Biochemist: A methionine lies amid the branched hydrophobic side chains on the strands of our target, a bacterial CopG family transcriptional regulator. We are setting a 70-residue minibinder against that surface.

Target: MEQRIGIVAIIIDRPASVADVNLILHEHADLIVGRMGLPKAAPGIAVISLVVLGYQDKISSLSGKLGQVSGVVCNTVYSKHRVDA

Starting binder: DNIEIDLSAYSKDPLIQEIIRLQIKQLVEPLKQIGVNTDKVKAILDKDAILTLKTSDGRIFTAKQTFKNI

This is the structural model for those sequences.
Amino acid sequence: MEQRIGIVAIIIDRPASVADVNLILHEHADLIVGRMGLPKAAPGIAVISLVVLGYQDKISSLSGKLGQVSGVVCNTVYSKHRVDA
Amino acid sequence: DNIEIDLSAYSKDPLIQEIIRLQIKQLVEPLKQIGVNTDKVKAILDKDAILTLKTSDGRIFTAKQTFKNI
């Protein structure tokens, strides 16, 4: 079992959902090692990019929770780099 | 889409560069979906971790990359 480095893109096109997204991020802060944000990618649209480090099932669970929030679309890609060979 | 990425002012570490290149490429798709013209994108991350992303329609986006301290 190995940890992965992943990038999670979060598109929020409903401003009322930003608080729900931030709560989920706080609940999973142990996975998050980096963050980049475009708070006004367009009117009413925010984009967050997370660098995550963790087991793939935990990262997938985070992405799934984020994608359940109204107005939120989430996409995950993984680095080819392997951690804990 | 043509994405030119220059990270050399920030880091020459191949792993750091891979992570940030993935991050930038992943940001372009949402911009495209909301109507930004992304036929050509130029992205520069400077030594202070400030990303400047310029798209072919002349829009400029800026962001700061942060990593947790170990």

Structural biologist: That is the target's Met36. The binder lays its first helix across those strands, while its tail makes backbone hydrogen bonds to target Val33 and Arg35. All structures here are computed, so every effect on binding is a prediction rather than a measurement.

Biochemist: The first mutation is Glu18Ser, in that helix. The binder's glutamate hydrogen-bonds to target Ser79 and the Lys80 backbone.

Structural biologist: The prediction is essentially unchanged, so the starting design remains the current lead. Ser18 makes no lasting contact, suggesting those bonds contribute little.

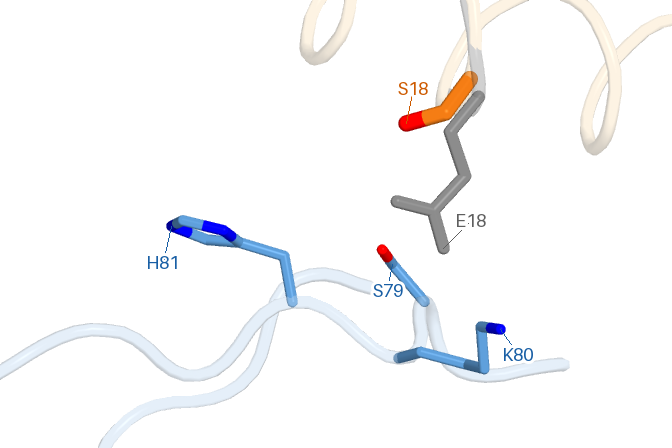
Glu18Ser near target Ser79, Lys80 and His81, with the old side chain gray, the new one orange and target residues blue. These views use one predicted model apiece and draw its polar contacts as dashes; the text goes by what most predictions agree on, which may be fewer bonds.

Biochemist: What about Gln23Arg? This helix glutamine sits among target Ile7, Met36 and Val51 and hydrogen-bonds to Ser49.

Structural biologist: The design underperforms badly in silico, and the model cannot place it reliably. Arginine is probably too long and charged for a greasy site that rewards a neutral hydrogen-bonding tip.

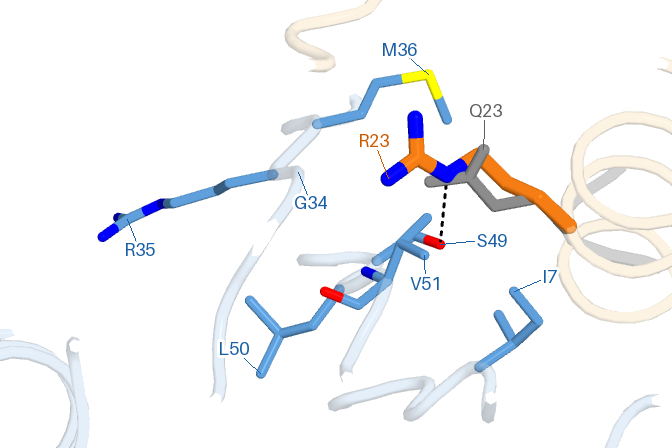
Gln23Arg with target Ile7, Met36, Ser49 and Val51.

Biochemist: Next is Asp1Ser/Gln26Ala. Asp1 is off the interface; Gln26 touches target Ile7 and Ala9 and bonds to the Asn75 backbone.

Structural biologist: A predicted gain, and this becomes the current lead. Ala26 only grazes the target, while binder Phe61 picks up target Leu38. A smaller residue may let the helix settle, though neither mutation is tested alone.

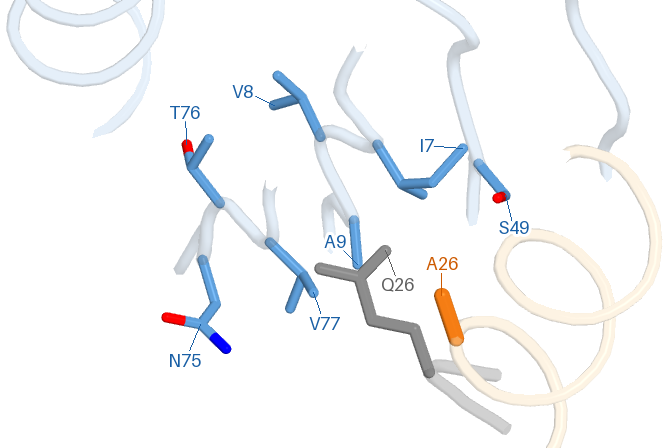
Gln26Ala with target Ile7, Ala9 and Asn75.

Biochemist: And Ile20Leu/Phe61Asp? Ile20 brushes target Met36, while Phe61, on a binder strand, rests against Leu38 and Ala41.

Structural biologist: The modelled interface deteriorates sharply. Leu20 makes no contact and Asp61 hardly reaches target Ala41. Replacing a hydrophobic ring with a charge is the likelier cause.

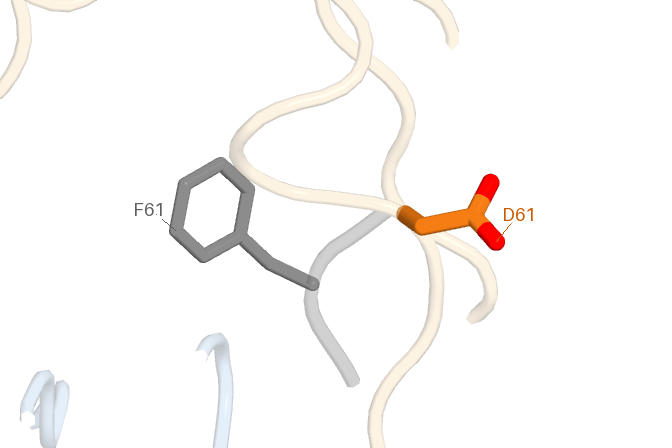
Phe61Asp, with the old binder overlaid on the new pose and no target residue near enough to draw.

Biochemist: Then Leu22Ala/Gln23Met/Ile24Glu/Leu31Gln, all helical. Leu22 meets target Ile7 and Ser79, Gln23 bonds to Ser49, Ile24 skims Met36, and Leu31 covers Leu38 and Ala41.

Structural biologist: It is far less likely to bind, by the model, and no dependable arrangement emerges. Hydrophobic surface and the glutamine's amide go together, so the blame cannot be divided.

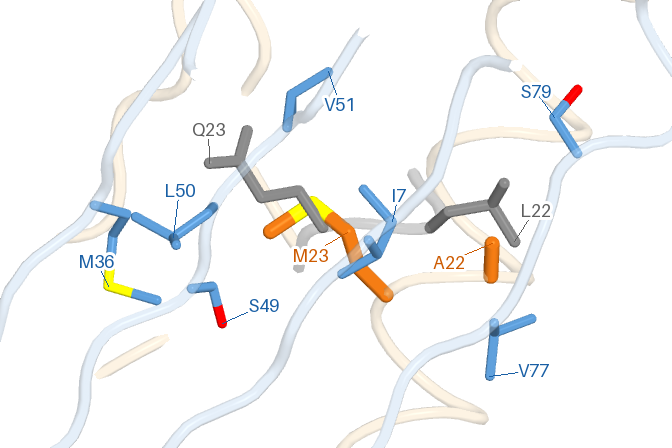
Gln23Met and Leu22Ala with target Ile7, Met36, Ser49 and Ser79.

Biochemist: How does Leu15Asn/Ile20Arg/Phe61His/Lys64Ala fare? Leu15 touches target His81 and Phe61 covers Leu38 and Ala41; Ile20 and Lys64 just reach Met36.

Structural biologist: A large predicted loss. The binder sits differently, with none of the new residues holding the target. Making hydrophobic positions polar plausibly dislodges it.

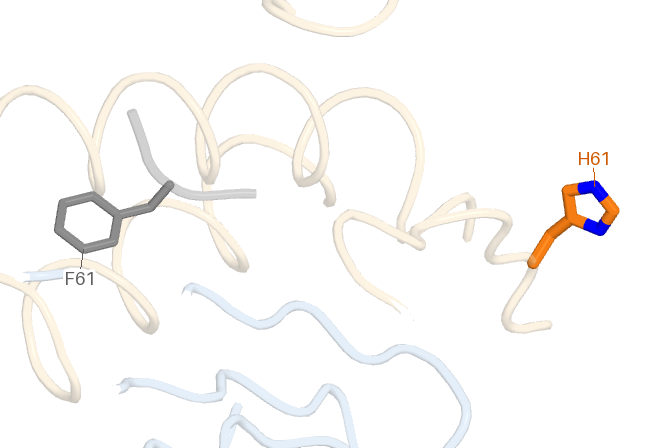
Phe61His, with the old binder superimposed on the new pose and no target residue within drawing range.

Biochemist: Take Glu18Leu/Leu22Gln. Glu18 bonds to target Ser79, and Leu22 lies against Ile7 and Ser79.

Structural biologist: The pair is predicted to destabilize the complex severely, leaving the placement uncertain. Since Glu18 proves dispensable in the first round, I suspect the loss of Leu22.

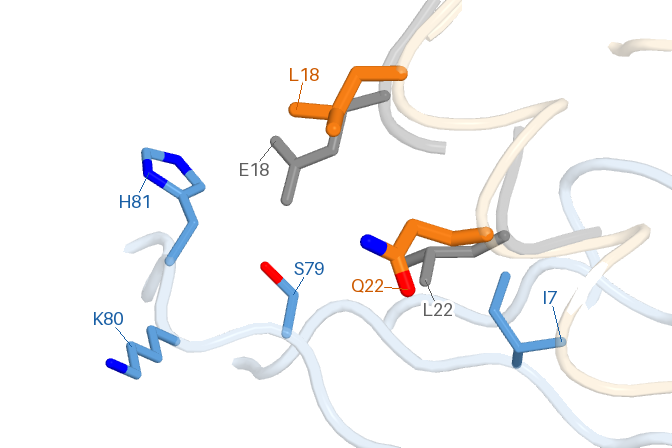
Leu22Gln and Glu18Leu with target Ile7, Ser79 and His81.

Biochemist: What does Pro30Ala do? The proline sits within the binder's helix, against target Ile11 and Val47.

Structural biologist: It outperforms the current lead by a wide margin in silico and replaces it. Ala30 keeps those contacts, binder Leu27 gains target Val47, and binder Gln33 and Ile34 gain Ile11. Proline lacks the amide hydrogen a helix needs, so alanine probably lets this stretch lie more snugly.

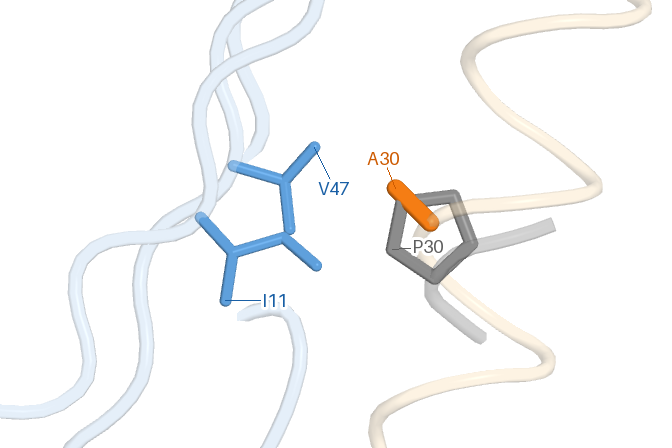
Pro30Ala with target Ile11 and Val47.

Biochemist: Now Leu15Gly/Glu18Ala/Ile34Ala/Asn69Val. Leu15 meets target His81, Glu18 bonds to Ser79, Ile34 contacts Ile11, Ala41 and Ile45, and Asn69 grazes Val33.

Structural biologist: The modelled interface deteriorates. Ala34 retains only target Ile45, and the other new residues make no stable contact. Trimming both ends of the helix probably sacrifices useful packing.

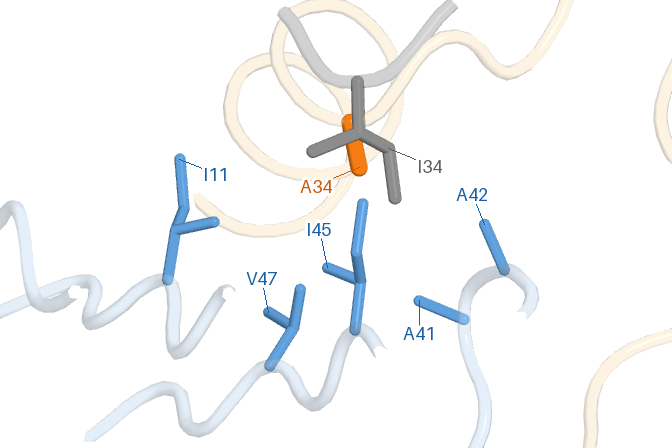
Ile34Ala with target Ile11, Ala41 and Ile45.

Biochemist: And Gln23Asn/Ala30Tyr? Gln23 bonds to target Ser49, and Ala30 faces Ile11 and Val47.

Structural biologist: That underperforms heavily in silico, with no trustworthy binding geometry. Asparagine may fall short of target Ser49, tyrosine may crowd the helix away, or both.

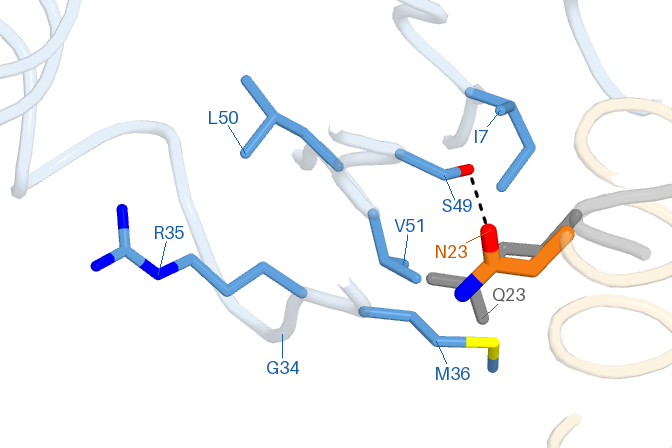
Gln23Asn with target Ile7, Met36, Ser49 and Val51.

Biochemist: Consider Leu15Arg/Gln23Glu/Ala30Ile/Ile70Val. Leu15 touches target His81, Gln23 and Ala30 sit as before, and Ile70 is free.

Structural biologist: A steep predicted loss. Glu23 hydrogen-bonds to target Ser49 but brings a charge among hydrophobic residues. Ile30 adds Ala9, yet binder Leu27 loses target Leu38 and Val47, and Arg15 holds nothing. Buried charge and crowding are both plausible.

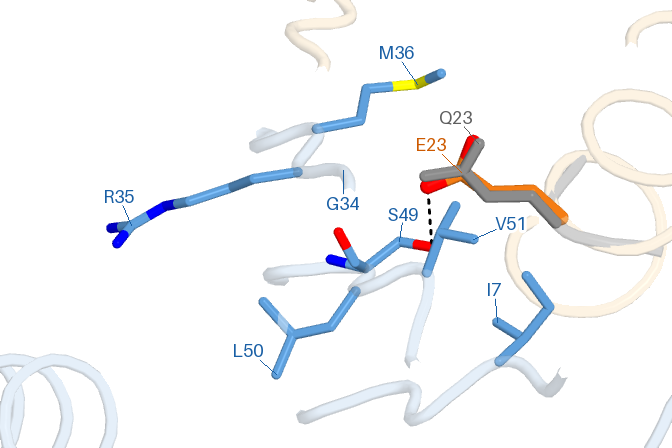
Gln23Glu with target Ile7, Met36 and Ser49.

Biochemist: What of Ile19Gln/Ala30Asp? Ile19 lies against target Ile5 and Val51, Ala30 against Ile11 and Val47.

Structural biologist: By the model, binding is much less likely. Gln19 makes only glancing contacts, and Asp30 presses against target Ala9, Ile11 and Val47. Both probably give up water without finding polar partners.

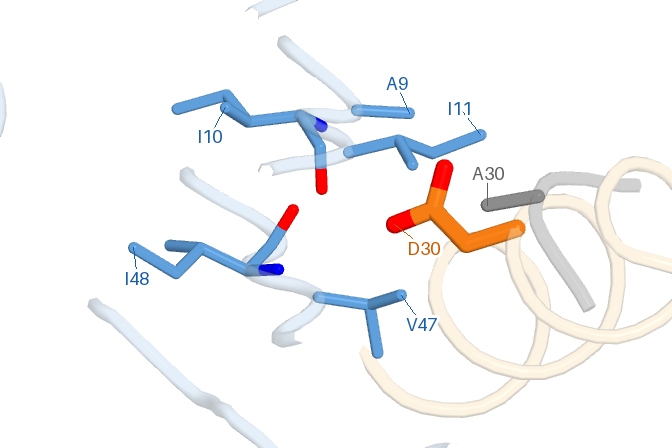
Ala30Asp with target Ala9, Ile11 and Val47.

Biochemist: Next comes Ser11Thr/Leu15Phe/Glu18Asp/Ile70Leu. Leu15 meets target His81 and Glu18 bonds to Ser79; the loop residues Ser11 and Ile70 have no partners.

Structural biologist: The modelled interface improves, making this the current lead. Phe15 spans target Ile5 and His81, Asp18 hydrogen-bonds to His81, and Leu70 reaches Val33, while Thr11 stays clear. Better coverage of the site's edges may explain it, but no mutation earns individual credit.

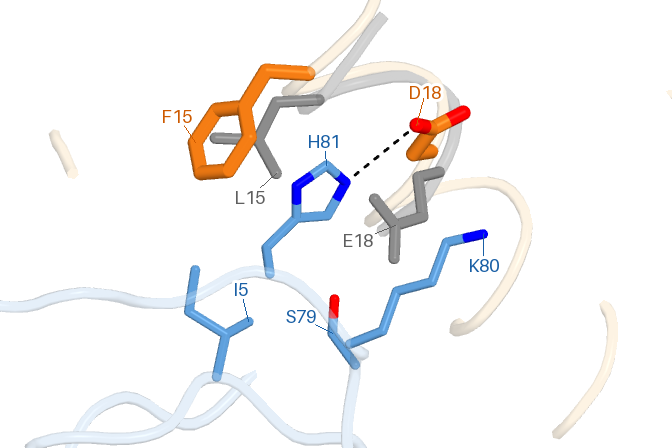
Glu18Asp and Leu15Phe with target Ile5, Ser79 and His81.

Biochemist: And Leu45Ile/Asn69Asp? Leu45, on a binder strand, now touches target Met36; Asn69 has no regular contact.

Structural biologist: The prediction holds level, and the current lead stays. Ile45 scarcely reaches target Met36 and Asp69 remains unengaged, so that contact seems peripheral.

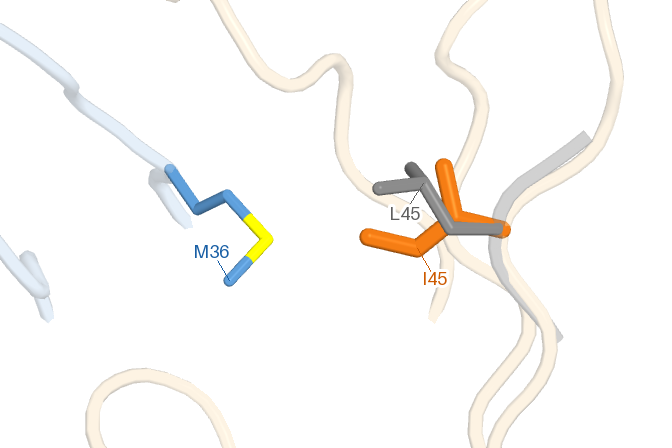
Leu45Ile with target Met36.

Biochemist: How about Ile19Leu/Leu27His/Leu45Thr/Leu70Ile? Ile19 meets target Ile5 and Val51, Leu27 covers Leu38, Val47 and Ser49, Leu45 touches Met36, and Leu70 touches Val33.

Structural biologist: The set is predicted to destabilize the complex greatly. His27 adds contacts, including a hydrogen bond to target Ser49, and Ile70 keeps Val33, but Leu19 loses Val51 and Thr45 loses Met36. Histidine's extra contacts may not repay burying a polar ring.

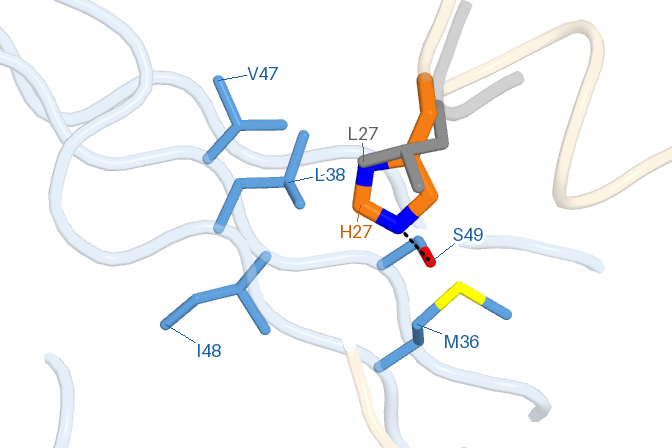
Leu27His with target Met36, Leu38, Val47 and Ser49.

Biochemist: Then Leu22Ile/Leu27Ala/Leu31Lys/Thr62Ser. Leu22 contacts target Ile7, Val77 and Ser79; Leu27 and Leu31 share Leu38, which Thr62 skims.

Structural biologist: It underperforms drastically in silico, and the model finds no convincing placement. Stripping the leucines from target Leu38 is a plausible cause.

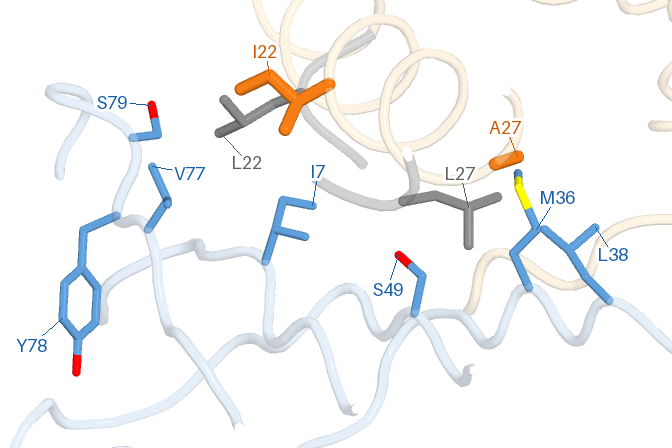
Leu22Ile and Leu27Ala with target Ile7, Leu38, Ser49 and Val77.

Biochemist: And Ile19Met/Leu27Ala/Gln33Phe/Arg59Trp? Ile19 and Leu27 sit as before, Gln33 touches target Ile11, and Arg59 grazes Ala41.

Structural biologist: A major predicted loss, with the binder's position unresolved. Leu27Ala recurs, hinting that it leaves a cavity, though it is never isolated.

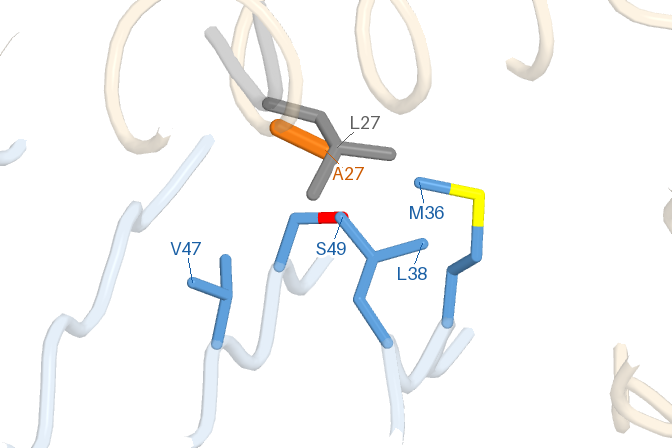
Leu27Ala with target Met36, Leu38, Val47 and Ser49.

Biochemist: Which design comes out best overall?

Structural biologist: The one carrying Asp1Ser/Ser11Thr/Leu15Phe/Glu18Asp/Gln26Ala/Pro30Ala/Ile70Leu. Its interface is confidently modelled, and it far outperforms the start in silico.

Final binder: SNIEIDLSAYTKDPFIQDIIRLQIKALVEALKQIGVNTDKVKAILDKDAILTLKTSDGRIFTAKQTFKNL

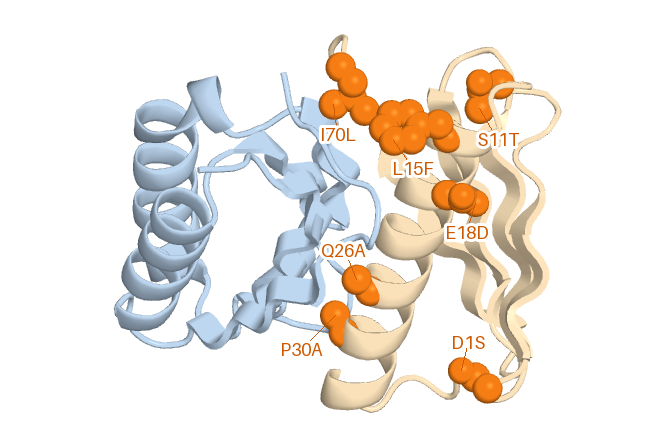
The whole final complex, with the target pale blue, the binder pale orange and side chains that differ from the start as orange spheres.

Biochemist: So what does this target want?

Structural biologist: The predictions favor a helix with a hydrophobic face, formed by binder Ile19, Leu22, Leu27, Leu31 and Ile34, around a neutral Gln23 that hydrogen-bonds to target Ser49. They favor small residues at binder positions 26 and 30, most clearly alanine over proline at 30.

At the edges, the best model has binder Phe15 and Asp18 beside target His81, Phe61 over target Leu38 and Ala41, and a tail bonded to the backbone of target Val33 and Arg35. Binder positions 18, 45 and 69 tolerate some change.

They argue against replacing Gln23, enlarging Ala30, shrinking the hydrophobic side chains or making them polar or charged. Apart from Gln23Arg, those warnings rest on combined mutations, so each is less certain individually.